Tuning a minibinder against a Sneathiella 2OG-Fe(II) oxygenase

The target is a 2OG-Fe(II) oxygenase family protein from Sneathiella, and the sequence used may be just one domain of it. The site is mostly loops, including the stretch from the target's asparagine-asparagine-tryptophan motif onward, and mixes aromatic, polar and charged side chains.

Target sequence: MIVMPSAPLRNSRTASVYVNQVFSEEECDRILASLDEDKWEEAMVGGIAGKGVFSVQKDYRSNYQQTVPVANDGFPLNRIGQEISTANSSLWRFDLDGFAEDDLPWVMNYCRVGDHNNWHVDVGQAATASRKLGFSLQLTDGTEYEGGDLAFHRIRKERGELTRKGTLVVFPAFWLHKVAPMIAGHRKSVVGWVHGPSFR

Starting binder, 80 residues: HFFRFDFDEDDEDDEAFLDFFQDFAEFLAFGDDEDDLREFLDDFNEESFERMKNHFGDDFDLDDFRDFFYDIFDFYADFR

Co-folded model of the target and the binder:
């Protein structure tokens, strides 16, 4: 019998999404109270990279965003970063550099019927090329709205699992995901990315 | 965001493209050289391409499809 040595597979078996309710209702409300209602920016449409066959411009993103306010003690990014480090250690073990100054997190607001963010990955060119993990922190409880489900290609999660207020969802930046169209109510979340060096 | 799609996962042709692109995105993250990319793209057959053809122009064939992803790989490798 020939025993073939094998190298460990580098995270190819971890088509996994980290899900944990790590923020309290009070912490979520603190983030919401820090927002400035005059700072919402409309975020519609993103291009498909490449040549003409993938350059069709369609309504595949419609929501609002503003930068997440960070307190003097680093809240909420310090807490989010700690939890992402925990998730990474248990699941992917990517090499991470942290948040990038030119790619800081947003609060996303799905507030109109039909607001959505169709199937996409978070990596691309330039500033997004070094994204390793994406995250979503649920600020509004799933009982406050209809539609707006965060979904991942080939990974099934129950709606209640992803939509409890204070739930942090972490996933590989190259993993296809979407936010389904809003039917009613408003959905707010903190969304961002942790960067790192090229995979080894 | 450069990789966004207006696809319907309940459509079998759209699901096939999402499956392919997910595999490609993982390959971009972890693939080490161009020979592995050729093997990955050569395994993608014409029947699978025809299932997704509603997202391509009339003159865009399977070789054009493969060349497009080679171009993405070369471009993306410069920025990883």
């Amino acid at each position: 019998m020939i025993v073939m040595p094998s190298a460990p597979l580098r995270n190819s078996r971890t088509a996994s999404v980290y899900v944990n309710q790590v923020f309290s209702e009070e912490e979520c409300d603190r983030i919401l109270a820090s927002l400035d209602e005059d700072k919402w920016e409309e975020a519609m449409v993103g291009g498909i990279a490449g040549k003409g066959v993938f350059s069709v411009q369609k309504d595949y993103r419609s929501n609002y965003q503003q930068t997440v306010p960070v307190a003097n003690d680093g809240f909420p990014l310090n807490r989010i970063g700690q939890e992402i480090s925990t998730a990474n250690s248990s699941l992917w073990r990517f090499d991470l550099d942290g948040f990038a100054e030119d790619d800081l997190p947003w609060v996303m607001n799905y507030c109109r019927v039909g607001d959505h963010n169709n199937w996409h990955v978070d990596v691309g060119q330039a500033a997004t090329a070094s994204r390793k993990l994406g995250f979503s922190l649920q600020l509004t409880d799933g009982t406050e709205y209809e539609g707006g489900d965060l979904a991942f290609h080939r990974i099934r999660k129950e709606r209640g699992e992803l939509t409890r207020k204070g739930t942090l969802v972490v996933f590989p930046a190259f993993w296809l995901h979407k936010v389904a169209p809003m039917i009613a109510g408003h959905r707010k979340s903190v969304v961002g990315w942790v960067h790192g060096p090229s995979f080894r | 965001h450069f990789f966004r799609f207006d696809f319907d996962e309940d459509d079998e042709d759209d699901e096939a493209f999402l499956d392919f692109f997910q595999d490609f995105a993982e390959f971009l993250a972890f693939g080490d050289d161009e020979d592995d990319l050729r093997e990955f793209l050569d395994d993608f057959n014409e029947e699978s391409f025809e299932r997704m053809k509603n997202h391509f122009g009339d003159d865009f064939d399977l070789d054009d499809f493969r060349d497009f992803f080679y171009d993405i790989f070369d471009f993306y490798a410069d920025f990883r």

Initially, the binder's N-terminal loop runs along target residues Asn117 to Gln125, its first helix lies against His153, Arg154, Phe174 to Leu176 and Phe199, and its later residues reach Val53, Phe54 and Ala129. Nothing here is measured in a lab: both the structures and the outcomes are computed. Each step applies several mutations to the baseline, meaning the best design so far. Mutations always refer to the binder.

1. For p.Phe56Glu + p.Phe60Asn + p.Asp71His, predicted affinity goes down. Binder Phe56 and Phe60 both rest on target Val53, and Phe56 also covers target Phe54. Their polar replacements make no lasting contact, and position 71 makes none before or after. The pose shifts, and binder Phe3 loses its backbone hydrogen bond to target Val121. Uncovering a hydrophobic patch is the likely cost, so the starting design remains the baseline.

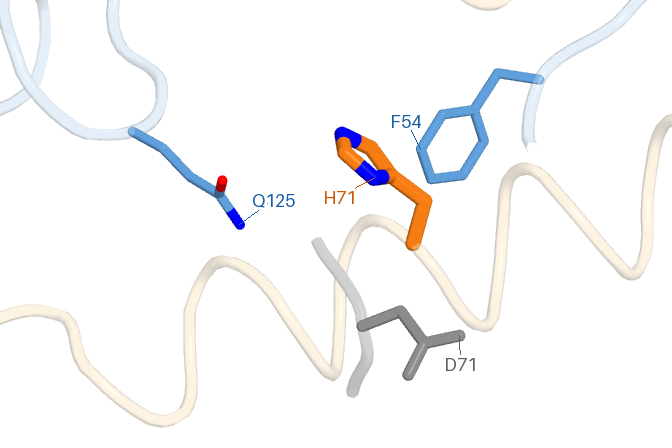
p.Asp71His near target Phe54 and Gln125, with the old binder laid onto the new pose, the old side chain gray, the new one orange and target residues blue. In every panel, a dashed line is a polar contact in that particular model; the text goes by what most predictions agree on, which may be fewer bonds.

2. The predicted effect of p.Phe21Leu + p.Phe68Ile on binding is neutral. In helix 1, Phe21 sits against target Val121 and Leu176, whereas leucine only grazes Leu176. In helix 4, Ile68 gives up target Gly50 and Lys51 but keeps Phe54 and adds Val53. Binder Phe2, Phe7 and Phe65 also pick up contacts, so gains and losses may cancel. Neither mutation is kept.

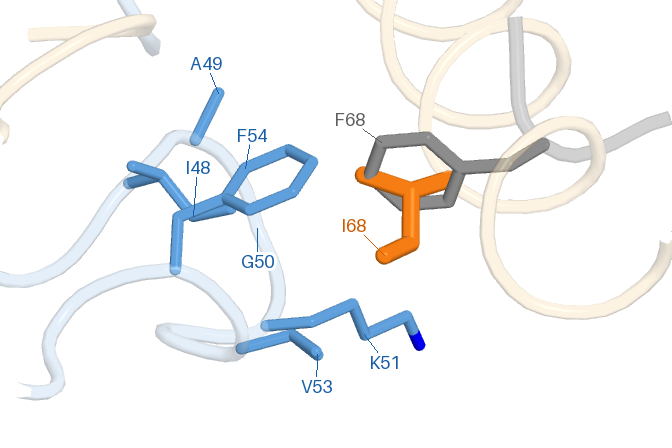
p.Phe68Ile beside target Ile48, Lys51, Val53 and Phe54.

3. Once p.Gln22Leu + p.Asp71Ser + p.Phe75Gly is introduced, the modelled interaction weakens sharply, and the binder can no longer be placed reliably. Gln22 in helix 1 normally nestles among target His153, Trp175 and Leu176 and hydrogen bonds to the backbone of Phe174 and Leu176, which a leucine side chain cannot do. Glycine also removes the ring lying on target Gln125 and may loosen helix 4. Either could be responsible, and the set is dropped.

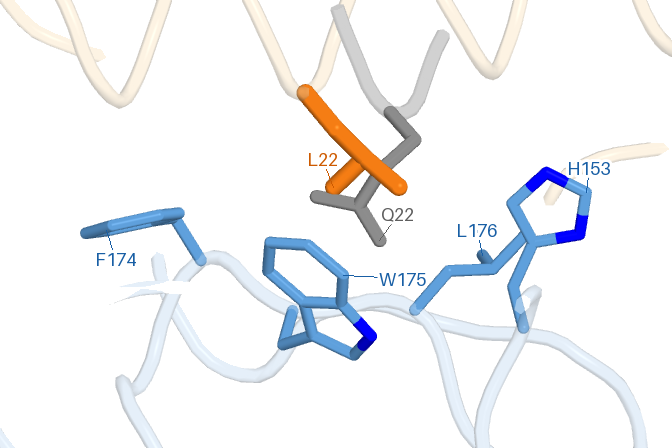
p.Gln22Leu with target His153, Phe174, Trp175 and Leu176.

4. By prediction, p.Phe7Leu + p.Phe75Glu leaves the binder holding the target more tightly. Loop position 7 only skims target Trp119 with either residue. Glu75 replaces ring packing against target Gln125 with a hydrogen bond, a sensible match for a polar amide, and binder Phe79 gains contact with target Ala126. The new bond may be what helps, although it is not tested alone. Both mutations enter the baseline.

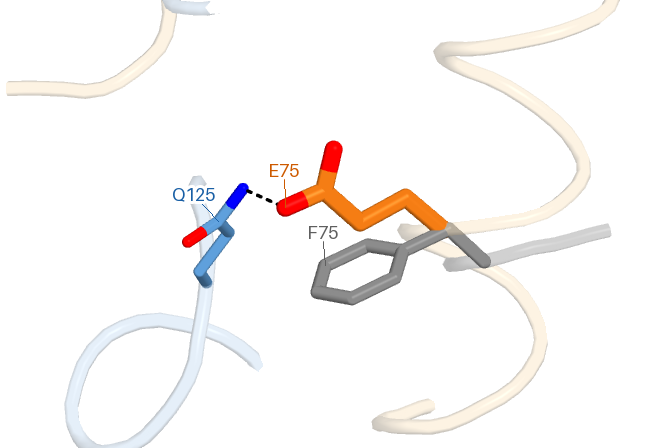
p.Phe75Glu next to target Gln125.

5. Next is p.Glu26Asp + p.Ala29Val + p.Phe30Glu, and the computed verdict is strongly destabilizing for binding. All of these helix 1 positions touch target Phe174 in the baseline, and Ala29 and Phe30 also meet target Phe199. The variant has no trustworthy pose to inspect. I suspect that a carboxylate suits this aromatic patch poorly, and that branched valine suits a helix less well than alanine. The baseline stays.

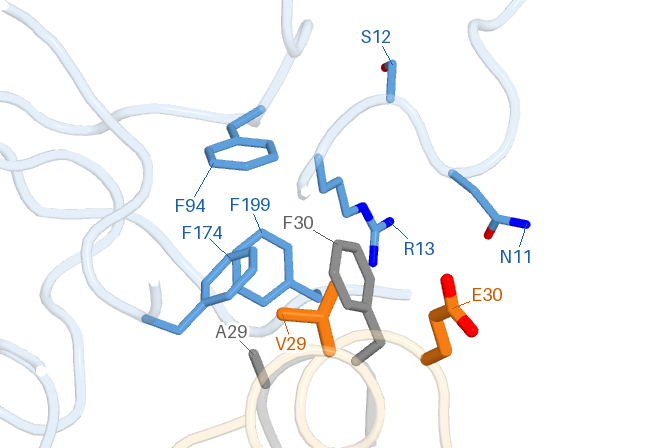
p.Ala29Val and p.Phe30Glu near target Arg13, Phe174 and Phe199.

6. With p.Phe27Leu + p.Phe68Leu, predicted affinity goes up. Position 27 in helix 1 has no persistent target contact either way. Leu68 keeps the hydrophobic contact with target Phe54 and loses the one with Ile48. These contacts don't explain the gain, though they suggest that position 68 can do without a ring. Both leucines are carried forward.

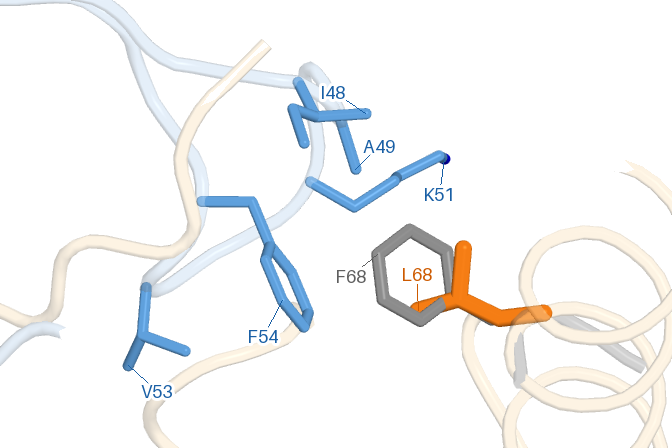
p.Phe68Leu beside target Ile48, Val53 and Phe54.

7. The modelled effect of p.Phe21Val + p.Gln22Ser + p.Leu68Gln + p.Phe79Leu is severely detrimental. Val21 no longer reaches target Val121, and Ser22 loses the hydrogen bonds to the backbone of target Phe174 and Leu176. Polar Gln68 merely brushes target Phe54, while Leu79 retains target Ala129 but not Gln125 or Ala126. Several regions thin out together, so no single mutation can be blamed. None is kept.

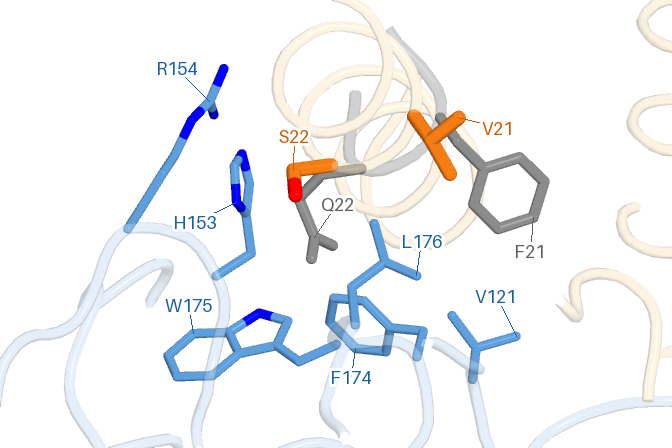
p.Gln22Ser and p.Phe21Val with target Val121, His153, Phe174 and Leu176.

8. After p.Glu9Ala + p.Glu75Met goes in, the predicted interaction weakens. Glu9, in the N-terminal loop, forms a salt bridge with target Lys178 and a hydrogen bond with target Trp119; alanine keeps only the packing on Trp119. Met75 likewise touches target Gln125 without hydrogen bonding to it. Nonpolar contact seems a poor substitute at one or both positions, and the baseline keeps its glutamates.

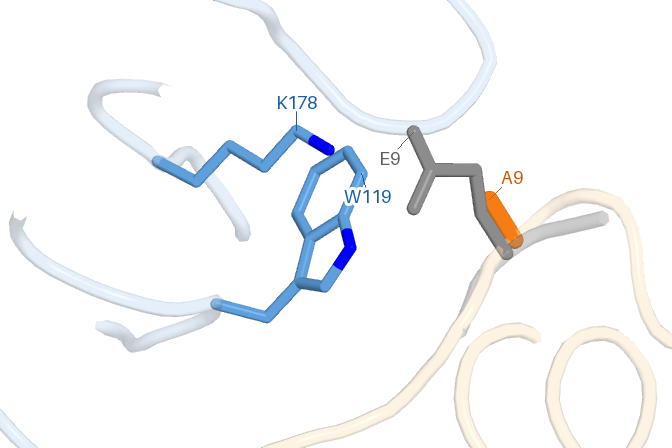
p.Glu9Ala beside target Trp119 and Lys178.

9. The binder carrying p.Asp6Ile + p.Phe56Tyr is expected to bind less tightly. Loop residue Asp6 lies against target Tyr60, but isoleucine contacts target Gln57 instead. Tyr56 keeps target Phe54 and adds Val53. Meanwhile, binder Phe3 and Phe5 lose their backbone hydrogen bonds to target Val121 and Trp119, so a disturbed N-terminal loop may outweigh the extra packing. The pair is discarded.

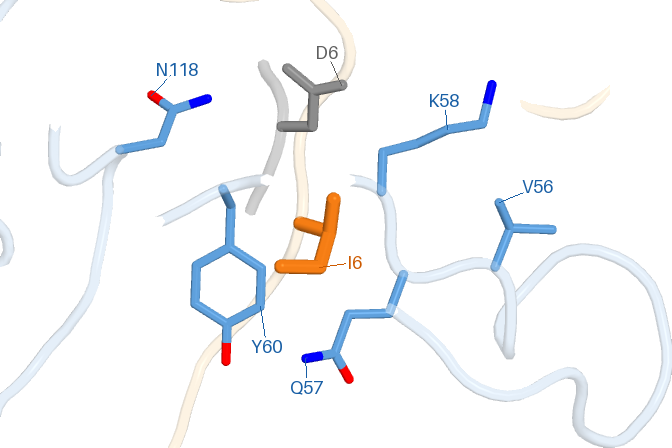
p.Asp6Ile near target Gln57, Tyr60 and Asn118.

10. For p.Phe2Asp + p.Asp6Gly + p.Ala29Leu, the computed verdict is destabilizing for binding. Asp2 gives up the ring's contact with target Thr128 and lands beside target Asp122, where like charges should repel. Gly6 scarcely touches target Tyr60, and binder Phe5 stops packing against target Trp119. Leu29 keeps the same partners as alanine, so the loop mutations look the likelier cause. The baseline is unchanged.

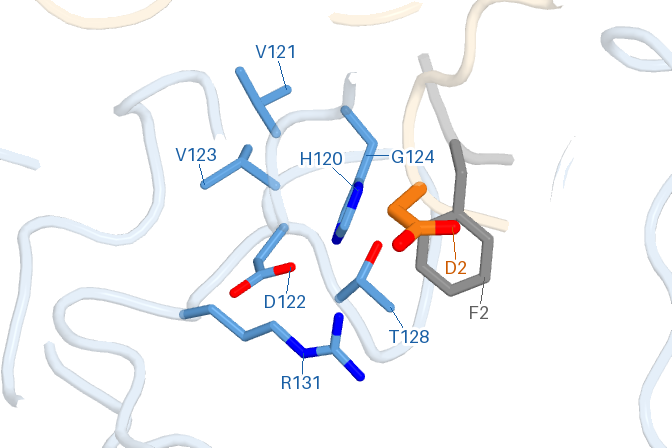
p.Phe2Asp near target Asp122 and Thr128.

11. With p.His1Met + p.Phe2Asp + p.Tyr76Trp + p.Phe79Asn, predicted affinity drops. Met1 adds contact with target Ile48 but loses histidine's hydrogen bond to target Gln125. Asp2 makes only glancing contacts this time, so repulsion from target Asp122 cannot be a general explanation. In helix 4, Trp76 trades target Gly124 and Gln125 for Val123, and Asn79 loses most of the ring's packing. Reduced coverage of this target loop plausibly hurts, and the set is rejected.

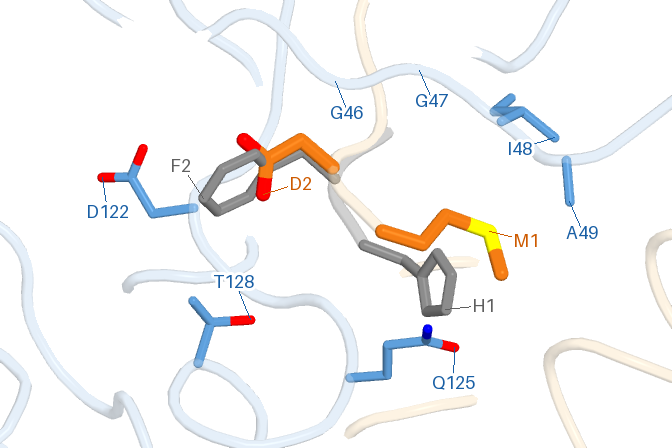
p.His1Met and p.Phe2Asp near target Ile48, Asp122, Gln125 and Thr128.

12. The effect of p.Phe21His + p.Arg80Lys is predicted to be detrimental. His21 keeps target Leu176 but loses Val121, while terminal Lys80 gains a backbone hydrogen bond to target Ser198. Binder Phe3 and Phe5 again lose their backbone bonds. Leucine also loses Val121 in step 2 with no net penalty, so histidine's polarity or the loosened loop may matter more than that contact. Neither mutation is retained.

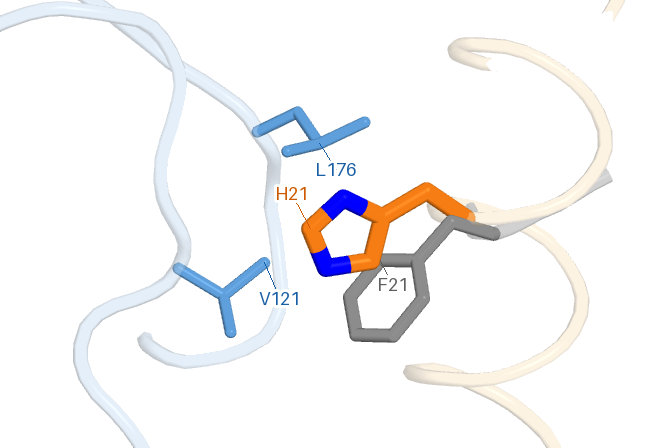
p.Phe21His with target Val121 and Leu176.

13. Once p.Asp6Ser + p.Phe56Met is in place, the computed interaction weakens. Ser6 hydrogen bonds to target Asn118 but leaves Tyr60 for Gln57, and Met56 moves from target Phe54 to Val53. Binder Glu9 also loses its hydrogen bond to target Trp119. Every replacement of Asp6 loosens contact with target Tyr60, which may be a shared cause, though each comes with other mutations. The baseline holds.

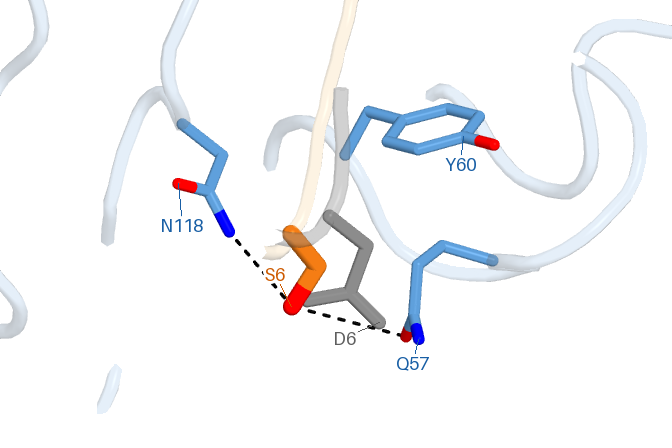
p.Asp6Ser near target Gln57, Tyr60 and Asn118.

14. According to the prediction, p.Glu26Leu + p.Asp67Glu + p.Tyr76Phe leaves the binder attached about as tightly as before. Leu26 extends its contact from target Phe174 to Trp175, a reasonable fit for a nonpolar side chain, and binder Glu15 gains a salt bridge to target Arg154. Phe76 exchanges target Gln125 for Val123, and position 67 stays off the interface. The added contacts bring no net benefit, so nothing carries over.

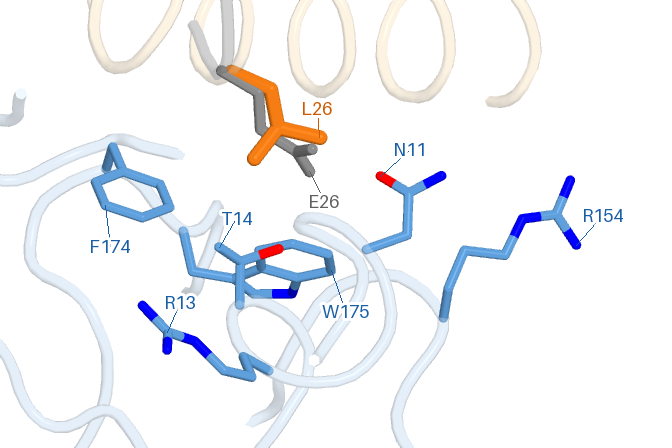
p.Glu26Leu near target Arg154, Phe174 and Trp175.

15. Then comes p.Asp19Leu + p.Arg80His, computed to be strongly destabilizing for binding, with no dependable pose. Asp19 in helix 1 normally hydrogen bonds to target His153 and forms a salt bridge with target Arg154, and a leucine side chain can do neither. Arg80 has only a faint contact with target Ser198, which makes the lost aspartate the stronger suspect. Both mutations are dropped.

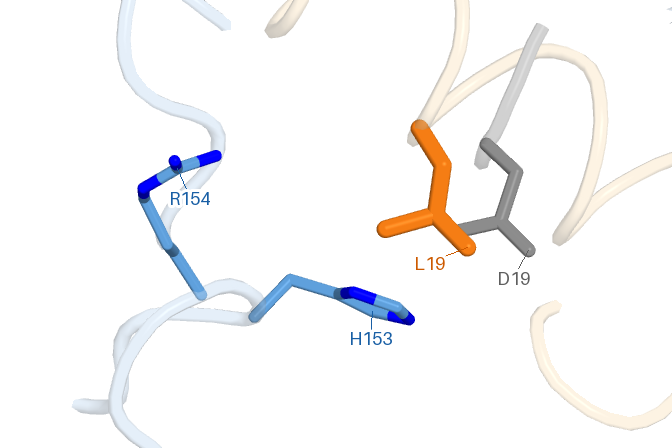
p.Asp19Leu beside target His153 and Arg154.

16. For p.His1Met + p.Glu26Leu + p.Gly57Pro + p.Ile72Ala, predicted affinity rises. Position 1 moves from target Gln125 to hydrophobic Val121, which binder Phe3 releases, and Leu26 touches target Leu9 as well as Phe174. Binder Ala25 joins it on Phe174, and the salt bridge from binder Glu15 to target Arg154 reappears. Pro57 and Ala72 make no stable contact, though proline might stiffen its loop. Met1 and Leu26 also occur in steps that bring no gain, so credit belongs to the combination, which becomes the baseline.

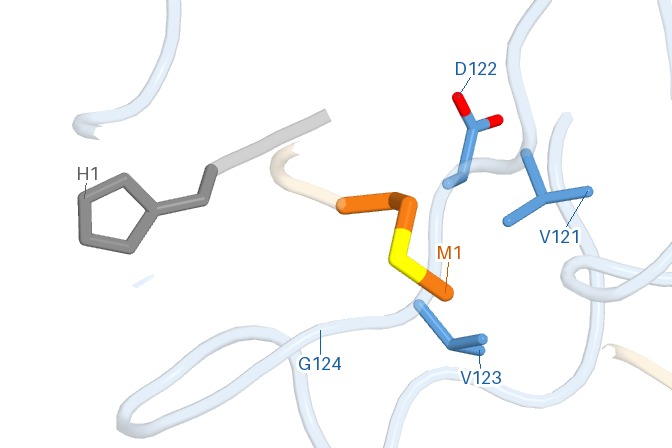
p.His1Met near target Val121 to Gly124, with the old binder laid onto the new pose.

17. The predicted effect of p.Phe21Tyr + p.Gly31Ser + p.Asp36Glu is favorable. Tyr21 preserves the ring's packing against target Val121 and Leu176, with no hydrogen bond evident from its hydroxyl. Loop residue Ser31 and helix 2 residue Glu36 stay clear of the target, while binder Leu26 gains target Trp175. That packing may help, but the contacts do not reveal which mutation is responsible. All are kept.

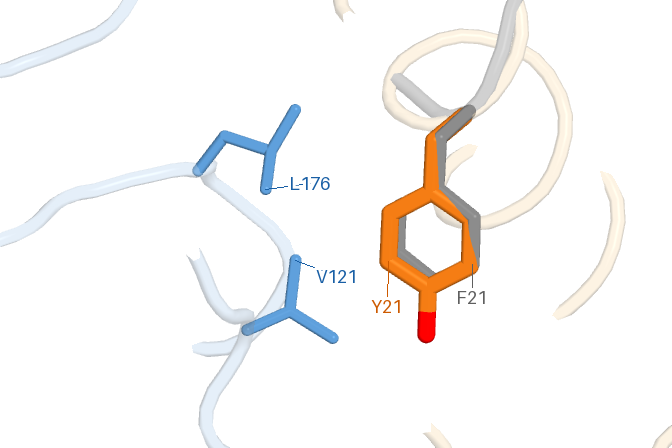
p.Phe21Tyr with target Val121 and Leu176.

The best design combines the mutations from steps 4, 6, 16 and 17. It is predicted to bind far better than the start, with a confidently modelled interface.

Final binder: MFFRFDLDEDDEDDEAFLDFYQDFALLLAFSDDEDELREFLDDFNEESFERMKNHFPDDFDLDDFRDLFYDAFDEYADFR

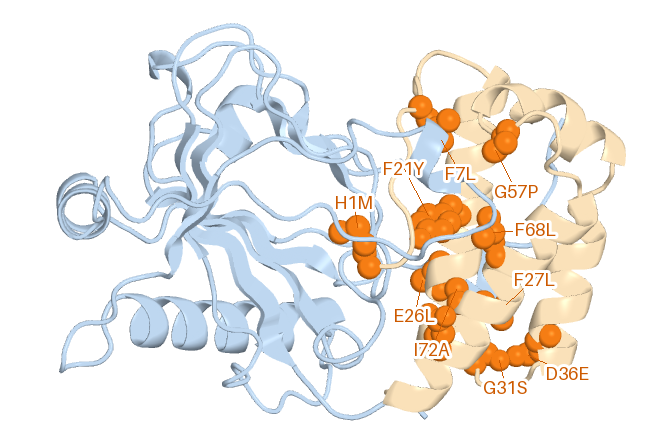
The whole final complex, with the target pale blue, the binder pale orange and side chains that differ from the start shown as orange spheres.

So what does this target want? Since mutations always come in groups, any preference for one position is an inference. The predictions chiefly favor a first helix that combines polar anchors with hydrophobic packing. Binder Asp19 supplies an acid for target His153, Arg154 and, in the final model, Arg10, while Gln22 supplies an amide for the backbone of target Phe174 and Leu176. Beside them, binder Leu18 and an aromatic residue at 21 cover target Leu176, and Ala25, Leu26, Ala29 and Phe30 cover the patch around target Phe174.

The predictions also favor an N-terminal loop that keeps binder Phe5 backbone-bonded to target Trp119, Glu9 paired with target Lys178, and Phe2 and Asp6 in place. Farther along, they favor binder Phe56 and Phe60 on target Val53, and Phe79 on target Gln125 and Ala126. Leu68 and Glu75 arrive in improving steps, but neither holds a steady contact in the final model, so their roles are less certain.

The changes to avoid, by these predictions, are removing the polar groups at binder positions 9, 19 or 22, putting an acid at 2 or 30, and making 56, 60 or 79 polar. Extra contacts alone are a poor guide, especially when the N-terminal loop loses its hold in exchange.